# Editing a nanobody against a Prevotellaceae acyltransferase

Our target is an acyltransferase from Prevotellaceae, possibly just one domain of it.

Target sequence: MNPILIIGDDCQFGAFTHITCSNKIVIKNHCLLGKWVTISDNNHGNTDLDSLLIHPIEREITSKGSITIEEDVWIGDKVTILSNVVIGKGTVIAANSVVTKSVPPYSVVAGNPAQIIKRRKK

The binder is a 124-residue nanobody, starting as: DVQLVESGGGLVQPGGSLRLSCAYSGSISSIAYMDWYRQAPGKERELVAGIFVGRSVYADSTNYADSVKGRFTISRDSAKNTVYLQMNSLKPEDTAVYYCNAESQYDPAFPDYWGQGTQVTVSS

Predicted starting complex, target first:
């Protein structure tokens, strides 16, 4: 893989925030990320039942897809963002959340897995 | 303009099920969410469920009011331009007029579109 990491203008990253890029990660302008945030577009592969017979370090590092964080996203402390997601413009991710699926713009999500807990009504 | 037509309402006993349909047509490219609202007599209209129908990357992201989680499921069939609300384990408090709503862009200047409503009555 030829990893690509793009960080736009006026982004802020809290201490100990960690980005692991093997595919593509884009963080667009004006994002605020808290402390201890993890953004990873890869891991040690499948967890299907047959893969459980393979030592984790021997599993191939894979990526299910890129990560894009659109403009004006606020990511709370201790959030984990997994591969193959787009976080829509203006979205807030509550602290301690795990984002496993794309999130539409102007949403507030929380939990593990993160769920929409409210959204902007025009 | 977007036109919305609800159907599938009716009278059902507690514990029963209904499936509402909302057929949509017209200039739908600007629609972000398709929602179901309901309004019981003397109450304000409330959001029941929504499904994202805009950009494909977010497609089928859903949200539900707490009062219906686990009982109601919103879904869509884009080939038929129809959104569904599957309502299971119905309770008398679910009695209301149910409205389909198409929420356009997030900009407040874009209008939402509403259907005429379909009555759901859960007899006690």
């Amino acid at each position: 893989m030829n990893p690509i990491l793009i960080i736009g203008d006026d982004c802020q990253f809290g201490a100990f925030t960690h980005i692991t890029c093997s595919n593509k990660i884009v963080i667009k302008n004006h994002c605020l990320l808290g402390k201890w945030v993890t953004i990873s577009d890869n891991n040690h592969g499948n967890t299907d039942l047959d893969s459980l017979l393979i030592h984790p370090i021997e599993r191939e590092i894979t990526s299910k897809g890129s990560i894009t964080i659109e403009e004006d996203v606020w990511i709370g402390d201790k959030v984990t963002i997994l591969s193959n997601v787009v976080i829509g413009k203006g979205t807030v991710i509550a602290a301690n959340s795990v984002v496993t699926k794309s999130v539409p713009p102007y949403s507030v999500v929380a939990g593990n897995p993160a769920q929409i807990i409210k959204r902007r009504k025009k | 303009d977007v036109q919305l037509v609800e159907s599938g309402g009716g009278l059902v006993q507690p514990g029963g099920s209904l499936r509402l349909s909302c057929a949509y047509s017209g200039s739908i490219s600007s629609i972000a969410y398709m929602d179901w609202y309901r309004q019981a007599p003397g109450k304000e209209r409330e959001l029941v469920a929504g499904i994202f129908v805009g950009r494909s990357v977010y497609a089928d992201s859903t949200n539900y009011a707490d009062s219906v989680k686990g009982r109601f499921t919103i879904s869509r069939d884009s080939a038929k331009n129809t959104v569904y609300l599957q309502m299971n384990s119905l309770k008398p408090e679910d009695t209301a007029v149910y409205y389909c709503n198409a929420e356009s862009q997030y900009d407040p200047a874009f209008p939402d579109y509403w259907g005429q409503g379909t009555q759901v009555t859960v007899s006690s």

The target site combines strand residues Val86, Ile87, Ile116 and Arg119 with loop residues Glu70, Gly88, Lys89, Ser102 through Tyr106, and Arg120 through Lys122. Numbering runs sequentially along each chain and follows no antibody scheme.

Every structure and outcome here is computed rather than measured, with each effect drawn from a comparison of predicted interfaces. All edits are to the binder, and each design is compared with the parent sequence, the best one so far.

## Methionine in place of Glu103, serine in place of Phe110

Do these two CDR3 edits make the binder stickier? No, it is predicted to be far less sticky.

In the parent sequence, Glu103 forms salt bridges with target Arg119 and Lys121, and Phe110 has a backbone hydrogen bond to target Lys122. The variant cannot be placed reliably, and this comparison cannot separate the edits.

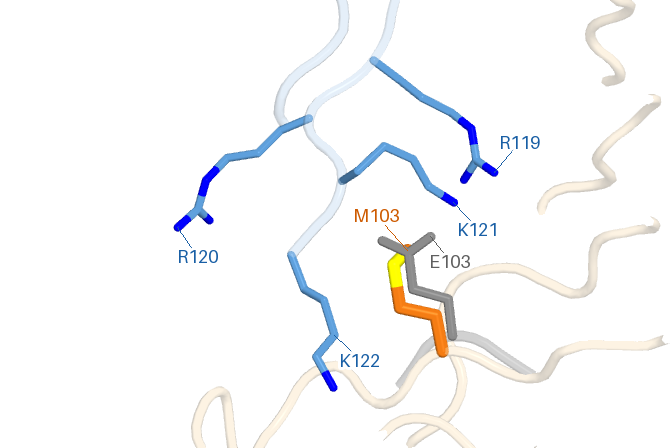
Methionine (orange) in place of Glu103 (gray) is overlaid on the earlier pose, with target Arg119 through Lys122 in blue. Only one of the repeated predictions is pictured each time, with dashes for its possible hydrogen bonds; only those that persist from model to model count as bonds in the text.

## Tryptophan in place of Tyr33, glycine in place of Val57

Does this design show enhanced affinity? No, its predicted affinity is greatly diminished.

Binder Tyr33, in CDR1, rests against target Pro104 and Arg119, while Val57, in CDR2, meets target Val86. No dependable pose emerges after the edits. Glycine removes a hydrophobic side chain and may loosen the loop, but either edit could be responsible.

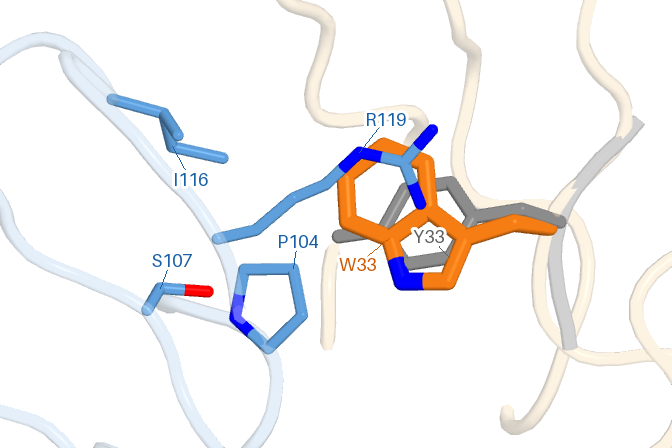
Tryptophan in place of Tyr33 appears with target Pro104, Ile116 and Arg119.

## Methionine in place of Val57, leucine in place of Tyr58

Could these CDR2 edits boost binding? No, they are expected to reduce it sharply.

Beside Val57, binder Tyr58 covers target Val86, Gly88 and Ser102 through Pro105. Leucine plausibly cannot match that broad ring, although the pose is now uncertain and methionine may share the blame.

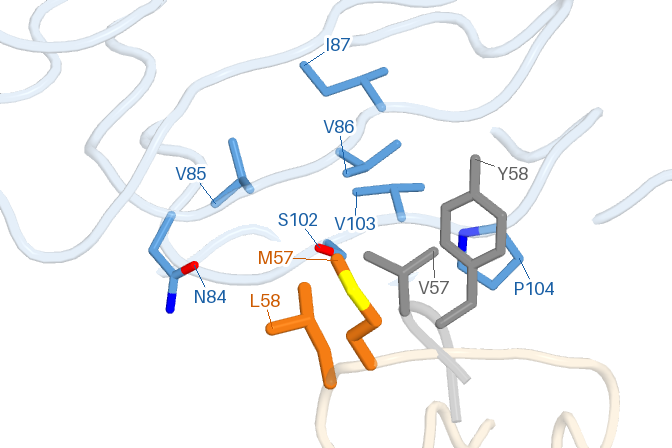
Methionine in place of Val57 and leucine in place of Tyr58 are overlaid on the earlier pose near target Val86 and Pro104.

## Aspartate in place of Gln105

Imagine changing only this CDR3 residue: how would affinity compare? It is predicted to be lower.

Neither glutamine nor aspartate keeps a consistent contact with the target here, so the contacts leave the loss unexplained.

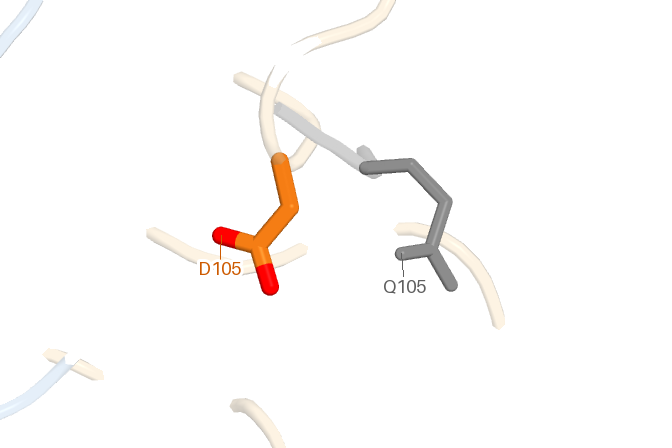
Aspartate in place of Gln105 is shown with no target residue near enough to draw.

## Methionine in place of Glu103

Can you tell me whether binding gets better or worse with this edit alone? Much worse, the prediction says.

Methionine cannot form glutamate's salt bridges with target Arg119 and Lys121, and the binder finds no convincing position. In this sequence, apparently, nothing compensates for the lost charge pairing. We still have the starting design as our parent sequence.

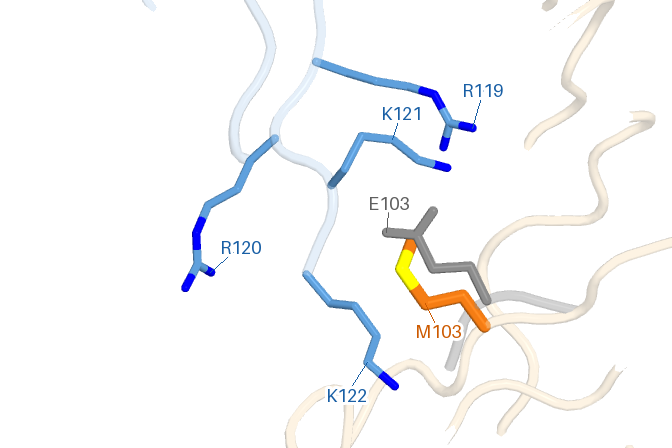
Methionine in place of Glu103 is overlaid on the earlier pose beside target Arg119 through Lys122.

## Tryptophan in place of Tyr33, aspartate in place of Tyr106

Does this pair make the binder stickier? Yes, it is modelled as stickier, and both edits carry forward.

Binder Trp33 keeps the contacts with target Pro104 and Arg119 and adds Ile116, as suits a larger ring. In CDR3, binder Tyr106 lies against target Pro105 and Tyr106, whereas its replacement makes no lasting contact. Aspartate's charge may suit this basic site, but neither edit can claim sole credit. Tryptophan is evidently acceptable, which casts suspicion on the earlier glycine in place of Val57.

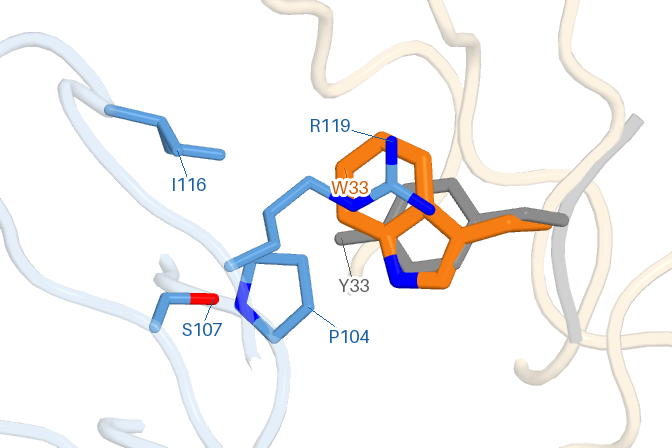
Tryptophan in place of Tyr33 is drawn among target Pro104, Ile116 and Arg119.

## Glutamine in place of Asp35, glutamate in place of Tyr58

Is affinity enhanced over the new parent sequence? No, computed affinity is greatly diminished.

Glutamine cannot keep the salt bridge from CDR1 Asp35 to target Arg119. Glutamate puts a charge where binder Tyr58 covers a largely nonpolar patch. Either could be costly, and there is no trustworthy pose to inspect.

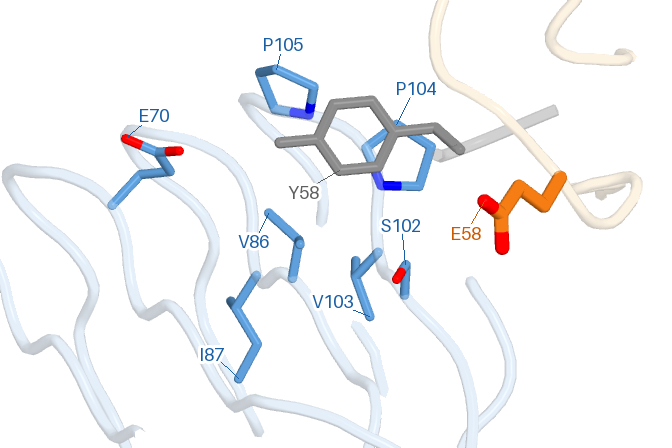
Glutamate in place of Tyr58 is overlaid on the earlier pose near target Val86 and Ser102 through Pro105.

## Methionine in place of Glu103, aspartate in place of Gln105

Could these edits together boost binding? Yes, they are predicted to, and both join the parent sequence.

Binder Met103 gives up the salt bridge to target Arg119 and lies along Arg120, Lys121 and Lys122, whose long side chains offer hydrocarbon surface as well as charge. Binder Asp105, unlike the unengaged glutamine, touches target Pro105 and Tyr106 and makes a backbone hydrogen bond to Arg120.

Each edit alone hurts the starting design. Perhaps together they let CDR3 settle differently, though the binder's Trp33 and Asp106 may also enable the gain.

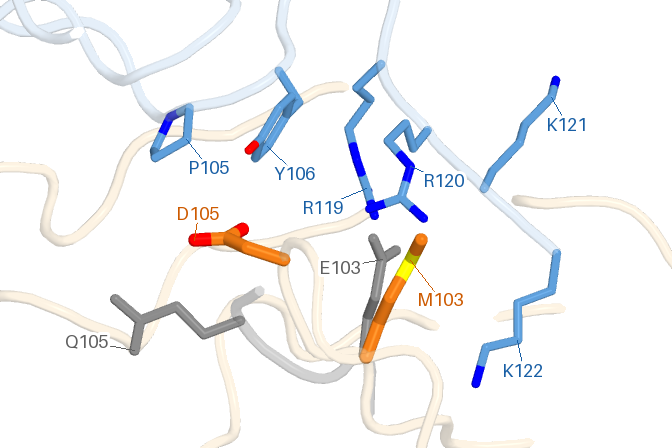
Methionine in place of Glu103 and aspartate in place of Gln105 appear with target Pro105, Tyr106 and Arg119 through Lys122.

## Glutamate in place of Trp33, tyrosine in place of Phe52

Picture the parent sequence with just these edits: where does affinity land? Far lower, by prediction.

Binder Glu33 forms salt bridges with target Arg119 and Lys121 but loses Pro104 and Ile116. In CDR2, Tyr52 keeps phenylalanine's contacts with target Pro104 and Pro105 and adds Arg119. Meanwhile, binder Asp35 switches from target Arg119 to Lys121, and binder Asn63 loses its hydrogen bond to target Arg119. The new salt bridges seemingly cannot repay the disruption.

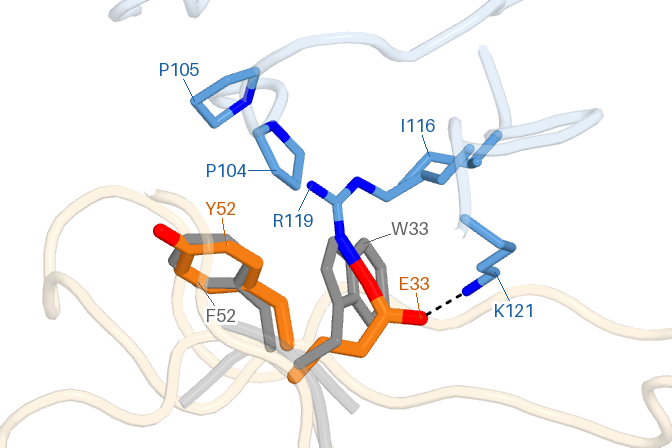
Glutamate in place of Trp33 and tyrosine in place of Phe52 appear with target Pro104, Pro105, Arg119 and Lys121.

## Tyrosine in place of Gly50

Would you say binding gets better or worse with this CDR2 edit? The prediction is worse.

Glycine only grazes target Arg119, while tyrosine presses against both Ile116 and Arg119. However, the binder's framework Asn63 loses its contacts with those same residues, including its hydrogen bond. The ring appears to displace a useful neighbour.

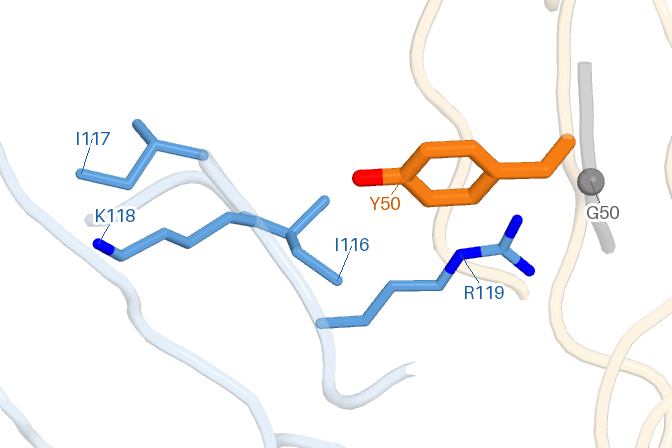
Tyrosine in place of Gly50 is shown beside target Ile116 through Arg119.

## Asparagine in place of Gly50, glycine in place of Ala102

Is the binder stickier with these edits? No, it is computed to be less sticky.

Binder Asn50, like glycine, only brushes target Arg119. In CDR3, Gly102 loses alanine's backbone hydrogen bond to target Lys122, perhaps through added flexibility. Binder Trp33 and Met103 gain contacts elsewhere, but Trp33 and Asn63 both let go of target Ile116. Either edit could drive these shifts.

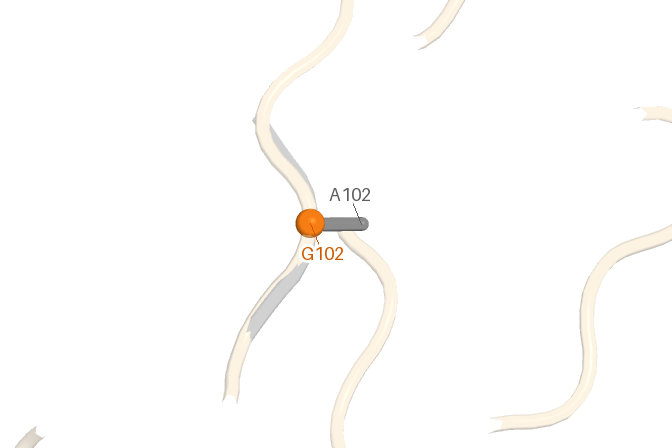
Glycine in place of Ala102 is shown with the old binder overlaid on the new pose and no target residue in drawing range.

## Alanine in place of Trp33

Does this design have enhanced affinity? No, modelled affinity is severely diminished.

A methyl group cannot span target Pro104, Ile116 and Arg119 as tryptophan does, and the binder's placement becomes uncertain. This single edit suggests that the ring is an anchor.

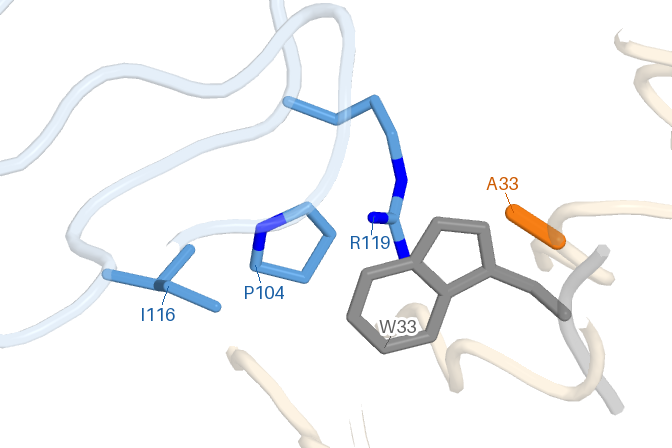
Alanine in place of Trp33 appears with target Pro104, Ile116 and Arg119.

## Asparagine in place of Arg55, isoleucine in place of Val57

Might these CDR2 edits boost binding? No, they are expected to reduce it.

Binder Arg55 has a glancing contact with target Glu70, which asparagine lacks. Isoleucine meets target Val86 just as valine does. Lost charge attraction is one possible cause, and a poorer fit of the larger isoleucine is another.

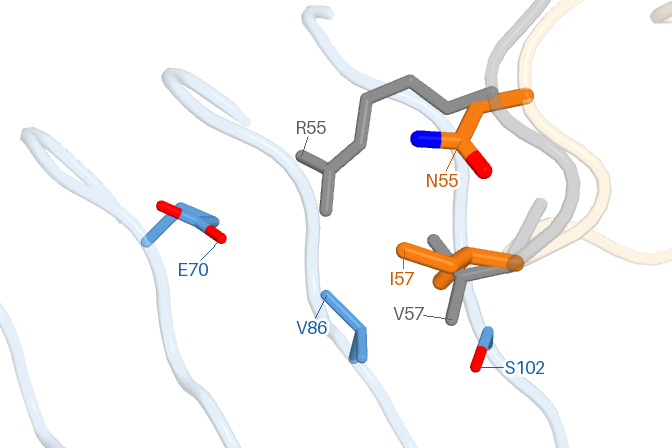
Asparagine in place of Arg55 and isoleucine in place of Val57 appear with target Glu70, Val86 and Ser102.

## Threonine in place of Asp105

Suppose this is the only difference from the parent sequence: how does affinity compare? It is predicted to be far lower.

Threonine still touches target Tyr106 but loses Pro105 and the backbone hydrogen bond to Arg120. Its branched shape may disturb this arrangement of CDR3, or the loop may now depend on a negative charge near the target's basic tail.

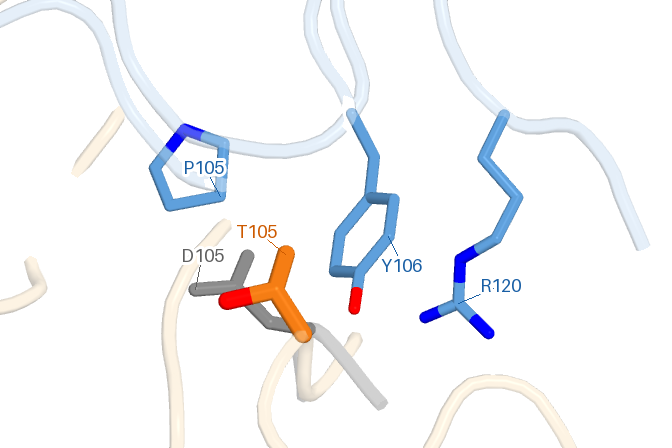
Threonine in place of Asp105 is drawn with target Pro105, Tyr106 and Arg120.

## Leucine in place of Asp106

Can you tell which way binding moves here? It gets much worse in the prediction.

Binder Asp106 only skims target Tyr106, and leucine adds just a faint contact with target Lys122. Binder Asn63 also loses its hydrogen bond to target Arg119. The local contacts hardly explain so large a drop, so longer-range charge attraction may matter.

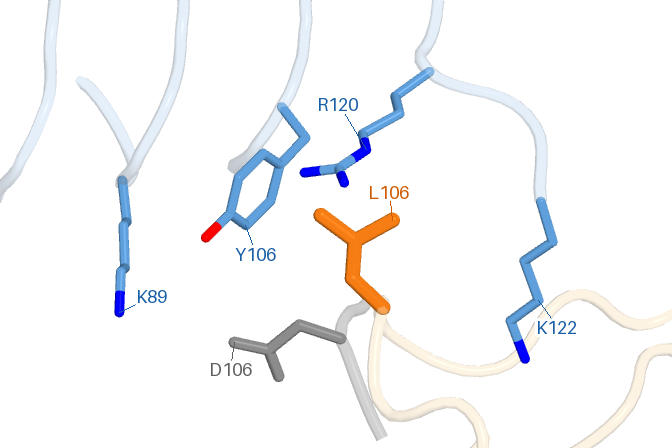
Leucine in place of Asp106 appears with target Lys89, Tyr106, Arg120 and Lys122.

## Valine in place of Phe52, tryptophan in place of Tyr58

Do these edits give a stickier binder? No, we expect a far less sticky one.

Both original rings lie against target Pro104 and Pro105, and aromatic faces generally pair well with proline. Valine may be too short, or tryptophan too bulky, but with two edits and no reliable pose we cannot say which.

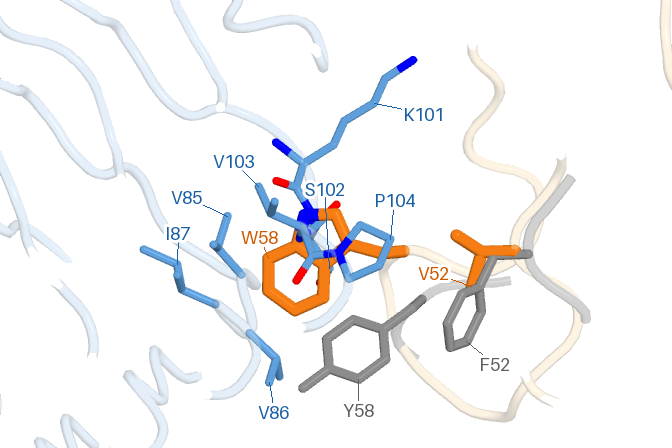
Valine in place of Phe52 and tryptophan in place of Tyr58 are overlaid on the earlier pose near target Val86 and Pro104.

## Arginine in place of Trp33, lysine in place of Arg55

Does this pair enhance affinity? No, predicted affinity is greatly diminished.

Lysine preserves the binder's positive charge near target Glu70. Arginine looks more disruptive, replacing the ring on target Pro104 and Ile116 with a like charge beside Arg119. That remains an inference, since the edits come together and the pose is unresolved.

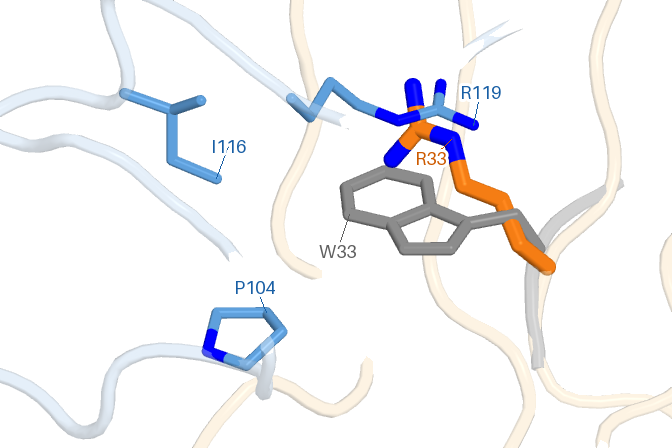
Arginine in place of Trp33 is overlaid on the earlier pose beside target Pro104, Ile116 and Arg119.

## Tyrosine in place of Phe52

Could this edit by itself boost binding? Yes, predicted binding improves, and the edit is kept.

Tyrosine lies on target Pro104 and Pro105 just as phenylalanine does, so these contacts do not reveal what the hydroxyl adds. The result does point to glutamate in place of Trp33 as the likely liability in their earlier pairing.

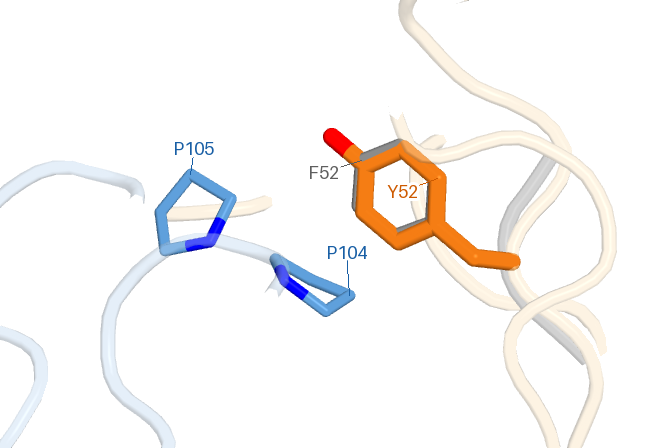
Tyrosine in place of Phe52 is shown with target Pro104 and Pro105.

## The resulting binder

That last design is the best overall, with predicted binding far better than at the start. Its retained edits give it Trp33, Tyr52, Met103, Asp105 and Asp106.

Final sequence: DVQLVESGGGLVQPGGSLRLSCAYSGSISSIAWMDWYRQAPGKERELVAGIYVGRSVYADSTNYADSVKGRFTISRDSAKNTVYLQMNSLKPEDTAVYYCNAMSDDDPAFPDYWGQGTQVTVSS

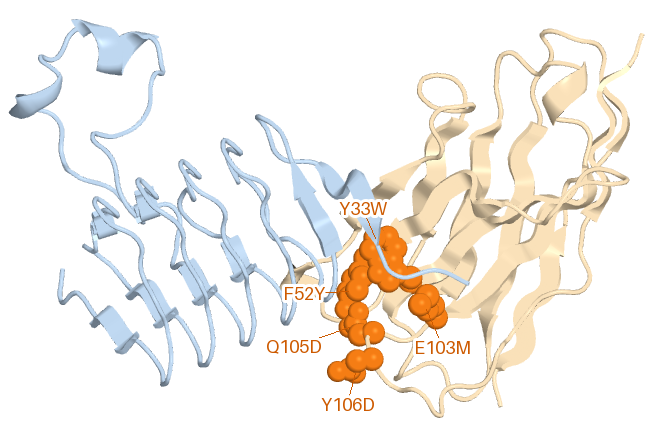
The whole complex shows the target in pale blue and the binder in pale orange, with side chains that differ from the start as orange spheres.

## What does this target want from a binder?

The predictions favor aromatic rings around target Pro104 and Pro105. Binder Trp33 spans target Pro104, Ile116 and Arg119, binder Tyr52 covers both prolines, and binder Tyr58 extends to target Val86, with the small, hydrophobic Val57 alongside.

At the target's basic tail, they favor acidic partners combined with close packing. Binder Asp35 pairs with target Arg119, and binder Asp112 with target Lys122. CDR3 lays Met103 along that tail and makes backbone hydrogen bonds through Ala102, Ser104 and Asp105. Aspartate is preferred at binder positions 105 and 106, although Met103 and Asp105 show a benefit only when introduced together, with Trp33 and Asp106 present. Elsewhere, binder Arg55 pairs with target Glu70 in the final complex.

The predictions argue against a tiny or charged residue at binder position 33, bulk at 50 that displaces Asn63, threonine at 105 and leucine at 106. Every design replacing binder Val57 or Tyr58 also loses ground, though always with a second edit. They favor keeping those residues, and judging each new contact by what it costs its neighbours.